# An antibody against the arginine-rich face of an archaeal ArsR regulator

A lone tyrosine stood among the arginines on one face of an archaeal ArsR family transcriptional regulator. That largely helical, positively charged surface was the target of an antibody Fv, which was altered by one or two swaps per trial.

The target sequence: MPDEKLARALRARIRRKILKEIIKCGKLSVREIAKRLNITDYSASRHLRLLYDLGIVDFELKHPEKYYYVKLKSLKDLLDAYDKVVKEMEVNINESRDNNGILQRSRLR

The starting Fv: VH: QVQLVQSGAEVKKPGASVKVSCKAFGYIFTDDDIHWVRQAPGQGLEWVGWIDPEFGETNYAQKFQGRVTMTRDTSISTAYMELSRLRSDDTAVYYCARGDEDDDSFDIWGQGTMVTVSS VL: DIQMTQSPSSVSASVGDRVTIACRASESIYEHVNWYQQRPGKAPQLLIYASRNLYSGVPSRFSGSGSGTDFTLTINSLQPEDFATYYCQQNGRFPITFGGGTKLEIK

Structure prediction before any mutation:
């Protein structure tokens, strides 16, 4: 289901960062993404393959490298809205912290 | 409760194979990678490899290439590690662990499976 | 492969002491280090992820720091339950590798 694939794509912070860099630059290779995000070529390649398998990105081959781009026009707006909602959640967490003095992270870690 | 439960201890002869299972409870099995880490008696931790339970993709440490196979059965939320052509220096406790996609930290570990290889 | 050189290999300390354990990567791995505690006969447990972040439920007497090649785990006011072996683990480069471990013993 596309909604579940989108959820899988966006739940990892690293994949959201990759998508933002691609949107900003238009097209990026594995190597360029790895350099921009201070991650290994292996890690960048793995996450891009997953995003491709989930239908979020595509690539054009300029041998020997693949240059990845976003094929979904609304993705930028979605990521911008995502960040806005996260910021609102942080305001609510800070208000709760001020009242209770306790902060719980959004993922159990 | 989130946990990983592994199969019981194994005693094997050199040249045999062993298959260790790792069943996940309390979370969506296909959401996170399963890593395998071993520890020889009195020794440190050694990474063996990982599997993506959703797509079945694997990556192994070069030391184990050609001898290790990692698989999973998503219908029972279970990962497997099979090590073939066993030798005495494969004697170790084998752990499975859940890996975080962002930092490859292992926040949930199985209890470990002792594999003893002796003639 | 990245070698993680962990020091000291063992340390004797008393309850209430401050203990610092070092881990050095053979090349820069930015902040991609995690720390584990392993009690005898038990699986390792995550303490610190991404160099400095305290894992949920871990006591605040544990802290981590470092970037690049040099990383530390610090235990303030050592408790009896802290006598264990500690490992650093890098994920900055494939394959994942661990430090050799630091055994913390009661004096």
């Amino acid at each position: 289901m596309p909604d579940e694939k989108l959820a899988r794509a966006l739940r990892a912070r690293i994949r959201r960062k990759i998508l933002k860099e691609i949107i900003k630059c238009g097209k990026l290779s594995v190597r360029e993404i790895a350099k921009r995000l201070n991650i290994t070529d292996y890690s960048a390649s793995r996450h891009l393959r997953l995003l491709y398998d989930l239908g979020i990105v595509d690539f054009e081959l300029k041998h020997p490298e693949k240059y990845y781009y976003v094929k979904l026009k609304s993705l930028k707006d979605l990521l911008d809205a995502y960040d806005k909602v996260v910021k609102e959640m942080e305001v609510n967490i800070n208000e709760s912290r001020d009242n209770n003095g306790i902060l719980q992270r959004s993922r159990l870690r | 409760q989130v946990q990983l439960v592994q199969s019981g201890a194994e005693v094997k002869k050199p040249g045999a194979s062993v298959k260790v299972s790792c069943k996940a409870f309390g979370y969506i099995f296909t959401d996170d990678d399963i890593h395998w880490v071993r520890q020889a008696p009195g020794q440190g931790l050694e990474w063996v490899g990982w599997i993506d339970p959703e797509f079945g993709e694997t990556n192994y440490a070069q030391k184990f290439q050609g001898r290790v196979t990692m698989t999973r059965d998503t219908s029972i939320s279970t990962a497997y590690m099979e090590l073939s052509r066993l030798r005495s220096d494969d004697t170790a406790v084998y752990y499975c662990a859940r890996g975080d996609e962002d930092d490859d930290s292992f926040d949930i570990w199985g209890q470990g499976t002792m594999v003893t290889v002796s003639s | 492969d990245i070698q993680m050189t962990q020091s000291p290999s063992s340390v004797s300390a008393s309850v209430g002491d401050r203990v610092t354990i070092a881990c050095r990567a053979s090349e820069s791995i930015y902040e991609h280090v995690n720390w584990y505690q392993q009690r005898p006969g038990k699986a390792p447990q995550l303490l610190i992820y991404a160099s400095r972040n305290l894992y949920s439920g871990v006591p605040s007497r544990f802290s981590g720091s470092g970037s690049g090649t040099d990383f530390t785990l610090t235990i303030n006011s050592l408790q009896p339950e802290d006598f264990a072996t500690y490992y650093c683990q890098q994920n900055g480069r494939f394959p994942i590798t661990f430090g050799g471990g630091t055994k913390l013993e009661i004096k």

Binding was never measured; every structure and outcome here came from a structure prediction model. Numbering is sequential along each chain rather than by an antibody scheme. Antibody residues are marked heavy or light, and all others belong to the target.

## The target's tail and the CDR-H2 patch

Trial 1 made light Y49W, at a framework tyrosine that hydrogen-bonded to and lay against Arg105 in the target's tail. Following this swap, the complex showed impaired predicted binding. The model could not place the variant reliably, so no contacts explained the loss, and the starting design remained the running best.

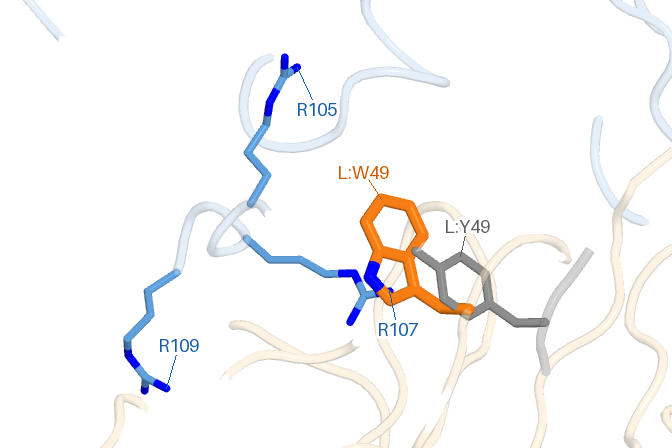
Light Y49W is shown near target Arg105, Arg107 and Arg109, with the old side chain gray, the new one orange and target residues blue. The close-ups each come from a single predicted structure, whose polar contacts are dashed; the text goes by what most predictions agree on, which may be fewer bonds.

Trial 2 paired heavy F55L in CDR-H2 with light Y30W in CDR-L1. The phenylalanine had rested on Leu50 and Asp53, and the tyrosine on Asn38. The predicted affinity conferred by the pair roughly equalled that of the running best, and neither swap was kept. The smaller leucine only grazed its patch, the tryptophan added a hydrogen bond to Asn38, and light Tyr49 lost its packing against Arg105. Gains and losses may have cancelled.

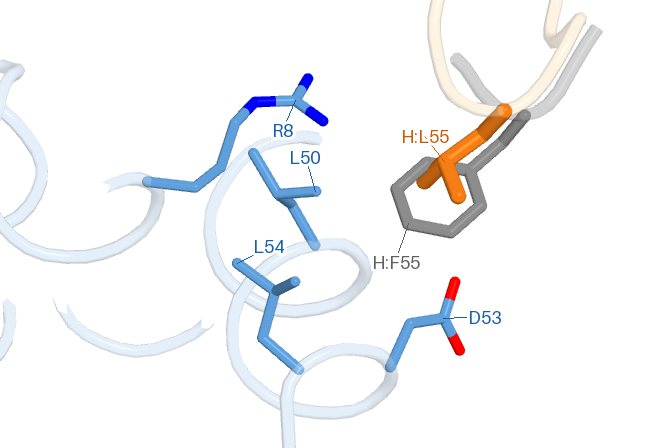
Heavy F55L is shown with target Arg8, Leu50, Asp53 and Leu54.

Trial 3 made heavy D52N and heavy E54Y, replacing two CDR-H2 acids that each formed a salt bridge with Arg8. The thing to know about this pair was that it strengthened the modelled interaction, giving a new running best. Heavy Asn52 hardly reached the target, but heavy Tyr54 lay against Arg8 and Leu54, and the backbone of heavy Thr30 gained a hydrogen bond to Arg8. A ring able to cover both an arginine and a leucine plausibly suited this spot better than clustered acids, though neither swap was tested alone.

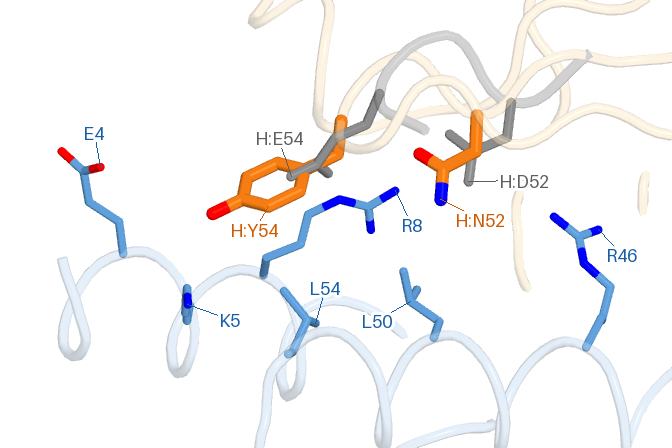
Heavy D52N and E54Y are shown with target residues including Arg8, Leu50 and Leu54.

## Around CDR-H3 and the target's Tyr42

Trial 4 combined heavy R98Y and heavy D102Y in CDR-H3. The arginine had only brushed Arg109, whereas the aspartate nestled against Ala12, Arg13 and Ile14 and hydrogen-bonded to the backbone of the latter two. Following these swaps, predicted binding was severely impaired, and no dependable pose emerged. Aspartate is well suited to the exposed backbone amides at the start of a helix, making its loss the likelier, though unproven, cause.

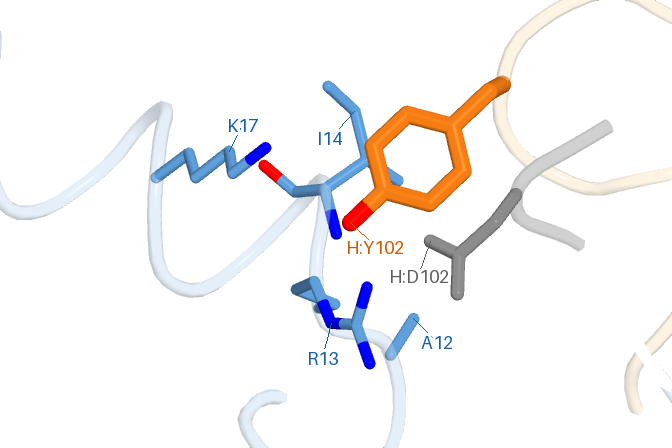
Heavy D102Y is shown with target Ala12, Arg13, Ile14 and Lys17.

Trial 5 tried light H32F, at a CDR-L1 histidine in faint contact with Asn38 and Ile39. The computed affinity trailed far behind that of the running best. The variant's placement was uncertain, and the histidine's sparse contacts did not account for so large a drop.

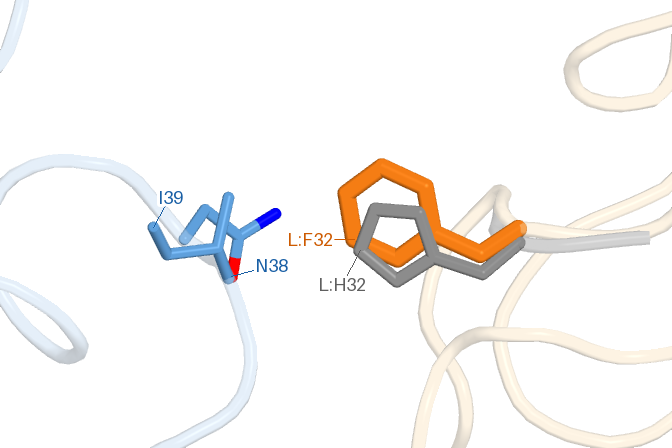
Light H32F is shown near target Asn38 and Ile39, with the variant laid onto the earlier design's pose.

Trial 6 joined heavy E57N to light F94I. The CDR-H2 glutamate had sat near the like charge of Asp53, and the CDR-L3 phenylalanine leaned on Tyr42. Together the swaps greatly weakened the predicted interaction and left no trustworthy pose. Losing the contact between aromatic rings may have outweighed any relief from repulsion, but the glutamate, which had paired with Arg49 in the starting design, could also have mattered.

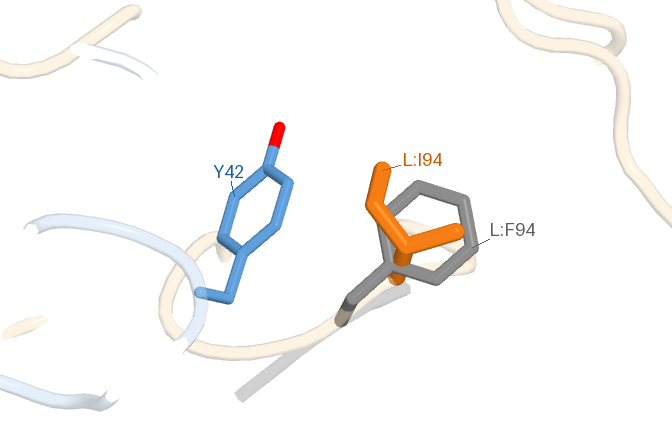
Light F94I is shown with target Tyr42.

## The heavy chain along the target's helices

Trial 7 made heavy N52R and heavy R98G. The asparagine had skimmed Arg8 and Leu50, and the arginine Arg109. Following the pair, the complex showed much poorer predicted binding, without a reliable structure to inspect. An arginine near Arg8 would be expected to meet repulsion, and a glycine might loosen the base of CDR-H3, but the two effects could not be separated.

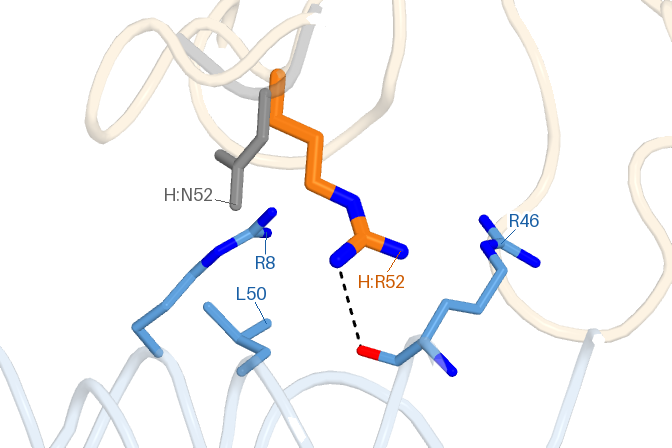
Heavy N52R is shown with target Arg8, Arg46 and Leu50.

Trial 8 brought heavy F55Y together with light Y49M. In the running best, the phenylalanine covered Leu50, Asp53 and Leu54, while the tyrosine touched and hydrogen-bonded to Arg107. The predicted affinity conferred by these swaps fell short of that of the running best. Heavy Tyr55 and heavy Tyr54 both lacked the Leu54 contact, and light Met49 merely grazed Arg105. Thinner packing at either site could have been responsible.

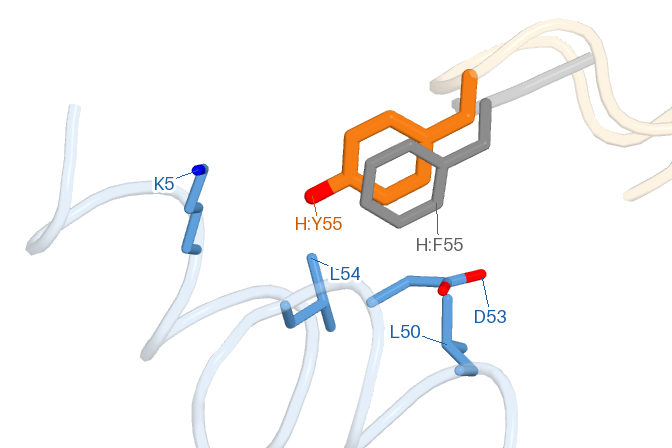
Heavy F55Y is shown with target Lys5, Leu50, Asp53 and Leu54.

Trial 9 tested heavy D33Y, at a CDR-H1 aspartate salt-bridged to Arg46. The thing to know about this swap was that it weakened the modelled interaction. No clear pose resulted, but tyrosine cannot supply the charge that paired with Arg46, which was a plausible reason. The design from trial 3 remained the running best.

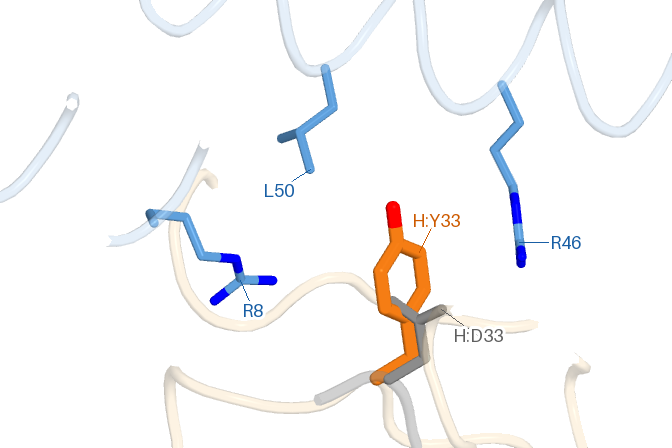
Heavy D33Y is shown with target Arg8, Arg46 and Leu50.

## The light chain at the target's Asn38–Thr40 loop

Trial 10 introduced light G92L in CDR-L3, where the glycine's backbone had hydrogen-bonded to Thr40. Following this swap, the complex showed improved predicted binding and became the running best. The leucine settled against Thr40, and the pose shifted. Heavy Asp31 gained a salt bridge with Arg8, heavy Tyr54 moved from Arg8 and Leu54 to Leu50, and heavy Trp50 lost its hydrogen bond to Tyr42. The benefit may have come as much from this repositioning as from the added side chain.

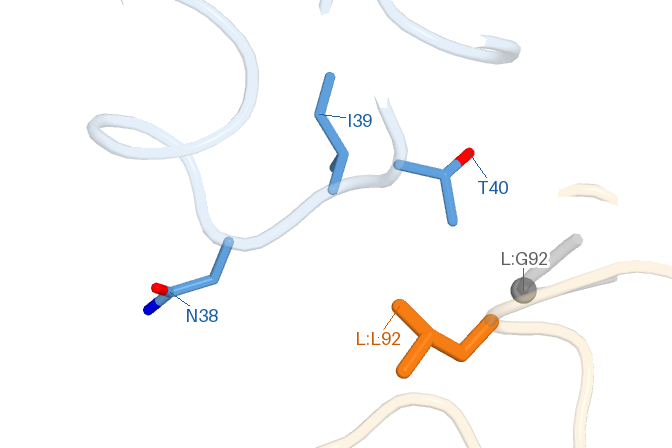
Light G92L is shown with target Asn38, Ile39 and Thr40.

Trial 11 revisited light H32F in the new setting, where the histidine hydrogen-bonded to the backbone of Asn38. The modelled affinity trailed that of the running best. Phenylalanine did spread across Asn38, Ile39 and Thr40, but the pose moved, costing heavy Glu101 its salt bridge with Arg8 and heavy Asp102 its contact with Ala12. The extra packing apparently could not repay the missing hydrogen bond and these distant losses.

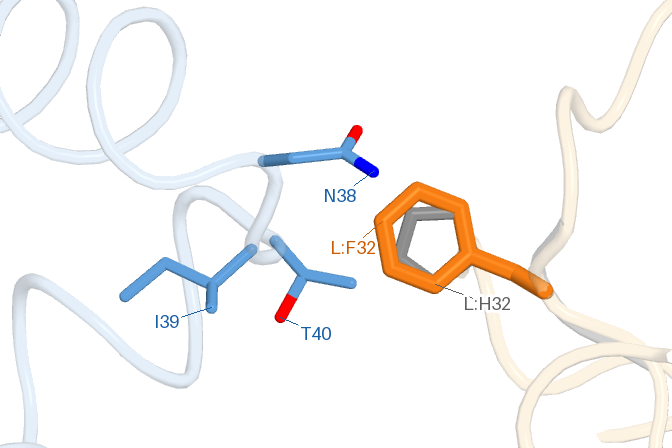
Light H32F is shown with target Asn38, Ile39 and Thr40, with the old binder laid onto the new pose.

## Around the target's Arg8, Arg11 and Leu50

Trial 12 made heavy T30Y, at a CDR-H1 threonine whose backbone hydrogen-bonded to Arg8. This swap weakened the predicted interaction. The new ring and heavy Tyr54 both pressed against Arg8, while heavy Asp31 lost its packing there and heavy Glu101 its salt bridge. The tyrosine seemed to gain its contact at the expense of the arginine's other partners.

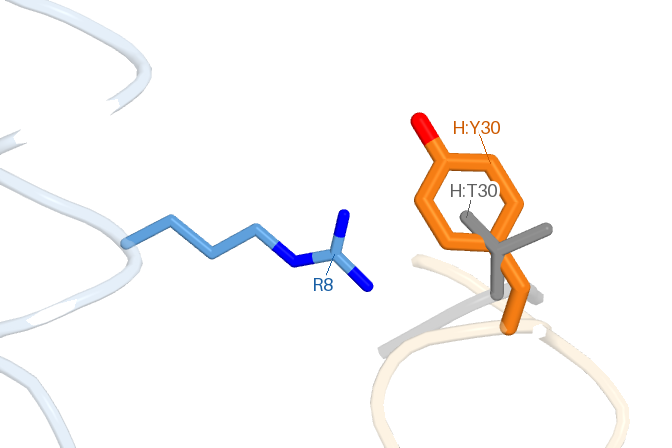
Heavy T30Y is shown with target Arg8.

Trial 13 combined heavy F55Y with light H32F. The phenylalanine had lain across Arg49, Leu50 and Asp53, and the histidine held the backbone of Asn38. Following the two swaps, predicted binding was sharply impaired, and the pose was unresolved. Light H32F alone had cost less in the same design, suggesting that the added hydroxyl at heavy position 55 did further harm.

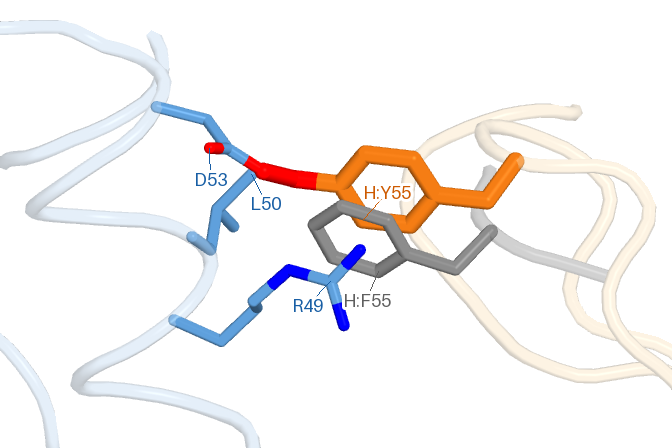
Heavy F55Y is shown with target Arg49, Leu50 and Asp53.

Trial 14 changed that same phenylalanine with heavy F55W and added heavy E101M. The CDR-H3 glutamate had formed salt bridges with Arg8, Arg11 and Arg15, touched Ala12, and hydrogen-bonded through its backbone to His47. The predicted affinity conferred by the pair exceeded that of the running best, and both swaps were carried forward.

The tryptophan stayed on Arg49 and Leu50 and hydrogen-bonded to Asp53. The methionine kept the backbone bond and fitted against Arg11, Ala12 and Arg109, while heavy Ile28 gained contact with Arg11. Arginine has a hydrocarbon stem as well as a charged tip, which may explain why a flexible, nonpolar side chain could serve here. This trial alone could not divide the credit.

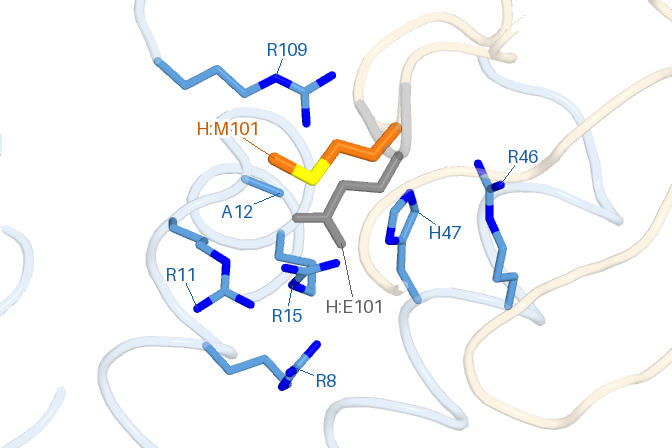
Heavy E101M is shown with target residues including Arg8, Arg11, Ala12, Arg15 and Arg109.

Trial 15 paired heavy I28Y in CDR-H1 with heavy M101E. Both old residues had rested on Arg11, and the methionine also on Ala12 and Arg109. The thing to know about these swaps was that they weakened the computed interaction, so neither was kept. The glutamate regained salt bridges with Arg11 and Arg15, while the tyrosine found no lasting partner. Charge pairing apparently did not make up for the packing lost around Arg11.

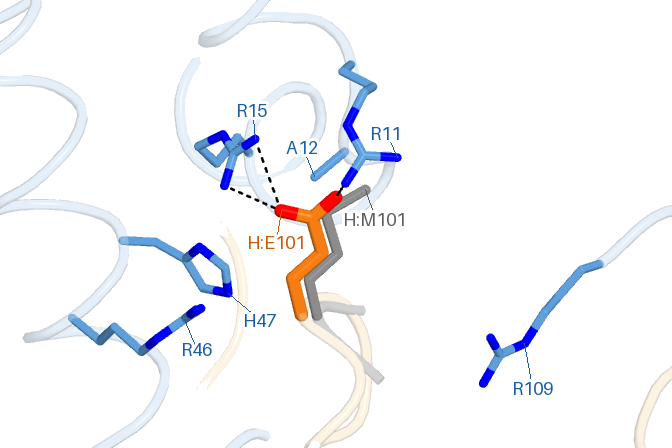
Heavy M101E is shown with target residues including Arg11, Ala12, Arg15 and Arg109.

Trial 16 paired heavy I28Y with light R93N. The isoleucine had touched Arg11, and the CDR-L3 arginine had no consistent contact with the target. Following these swaps, the complex showed improved predicted binding and became the running best. This time heavy Tyr28 lay against Arg11. Light Asn93 made no stable contact, though light His32 gained packing against Thr40. The ring, the removal of a positive charge from an antibody facing a positive target, or both could have helped.

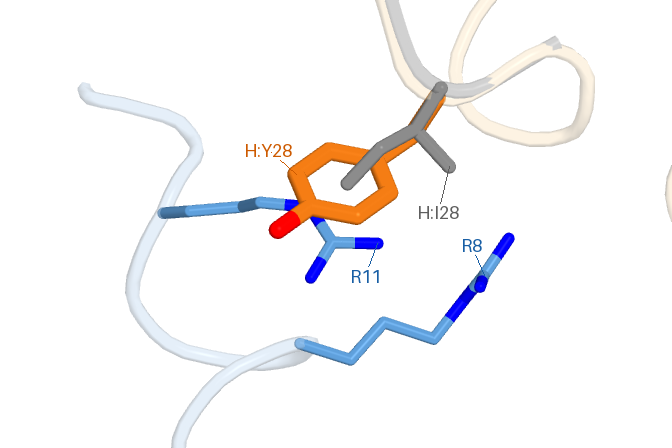
Heavy I28Y is shown with target Arg8 and Arg11.

## Beside the target's Arg46 and His47

Trial 17 made heavy D33M, where the aspartate had hydrogen-bonded to Tyr42 and formed a salt bridge with Arg46. The predicted affinity fell far below that of the running best. Methionine found no steady hold, the pose shifted, and the light chain lost contacts with Asn38 and Thr40. Since tyrosine had also done poorly here, the position appeared to need a small, negatively charged side chain.

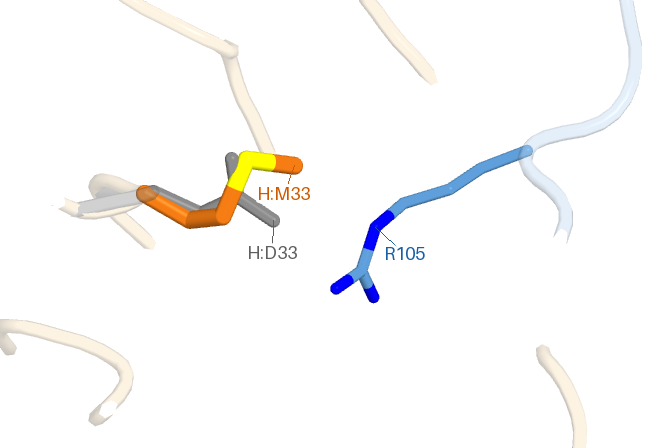
Heavy D33M is shown with target Arg105, with the old binder laid onto the new pose.

Trial 18 tested heavy M101E alone. The methionine had lain against Arg11 and Ala12, with its backbone hydrogen-bonded to Arg46 and His47. The swap greatly weakened the modelled interaction and was not kept. Glutamate retained Ala12 and His47 and paired with Arg15, but lost the Arg11 packing and the bond to Arg46. This isolated the methionine's value, and suggested that fit mattered more here than opposite charge, perhaps because a partly buried carboxylate must shed its water.

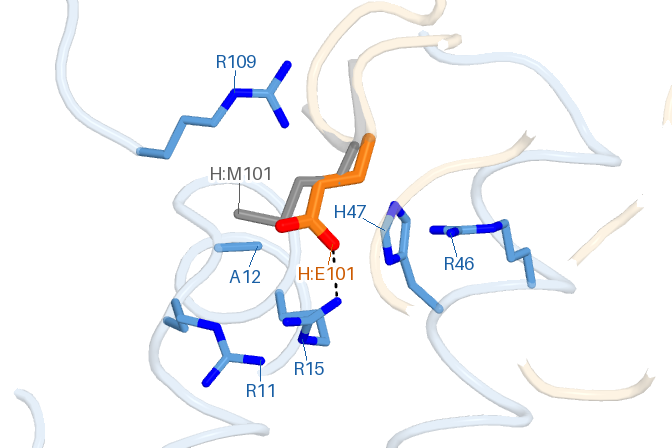
Heavy M101E is shown with target residues including Arg11, Arg15, Arg46 and His47.

## The whole interface

The overall best was the design from trial 16, carrying heavy I28Y, D52N, E54Y, F55W and E101M, with light G92L and R93N. Its predicted binding was far better than that of the starting Fv, and its interface was modelled with confidence.

The final sequence: VH: QVQLVQSGAEVKKPGASVKVSCKAFGYYFTDDDIHWVRQAPGQGLEWVGWINPYWGETNYAQKFQGRVTMTRDTSISTAYMELSRLRSDDTAVYYCARGDMDDDSFDIWGQGTMVTVSS VL: DIQMTQSPSSVSASVGDRVTIACRASESIYEHVNWYQQRPGKAPQLLIYASRNLYSGVPSRFSGSGSGTDFTLTINSLQPEDFATYYCQQNLNFPITFGGGTKLEIK

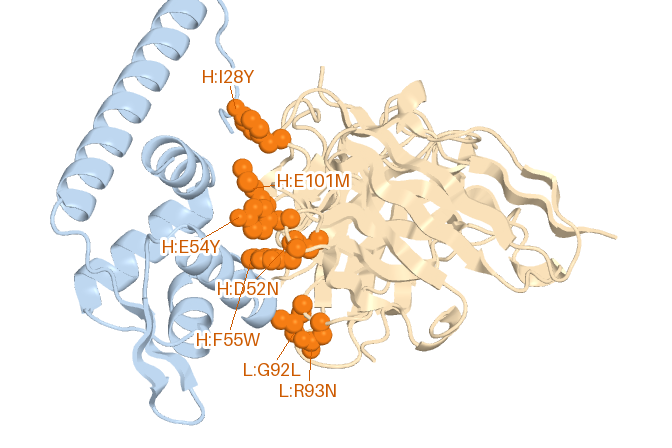
The final complex is shown with the target pale blue, the binder pale orange and the side chains that differ from the start as orange spheres.

The predictions favored acids at particular places on this positive surface. The clearest was heavy Asp33, which held Arg46 and Tyr42. Heavy Asp102, against the backbone of Arg13 and Ile14, probably belonged with it. Further salt bridges in the final model tied heavy Asp31 to Arg8 and Arg11, heavy Glu57 to Arg49, heavy Asp104 to Arg46, and heavy Asp100 and heavy Asp103 to Arg109.

Between those charges, the predictions favored packing, above all methionine at heavy 101 against Arg11 and Ala12. Aromatic rings at heavy 28, 54 and 55 covered Arg11, Arg8, Arg49 and Leu50, although each arrived with a second swap. Heavy Trp50 and light Phe94 lay against Tyr42. Near the target's Asn38–Thr40 loop, the model preferred histidine at light 32 and leucine at light 92, even though that leucine was not among the final contacts.

The predictions argued against replacing heavy Asp33, and against phenylalanine at light 32, tryptophan at light 49, and tyrosine at heavy 30 or, less certainly, heavy 55. They also argued against answering every arginine with an acid: at heavy 101, a glutamate formed salt bridges and still came out behind a methionine that packed.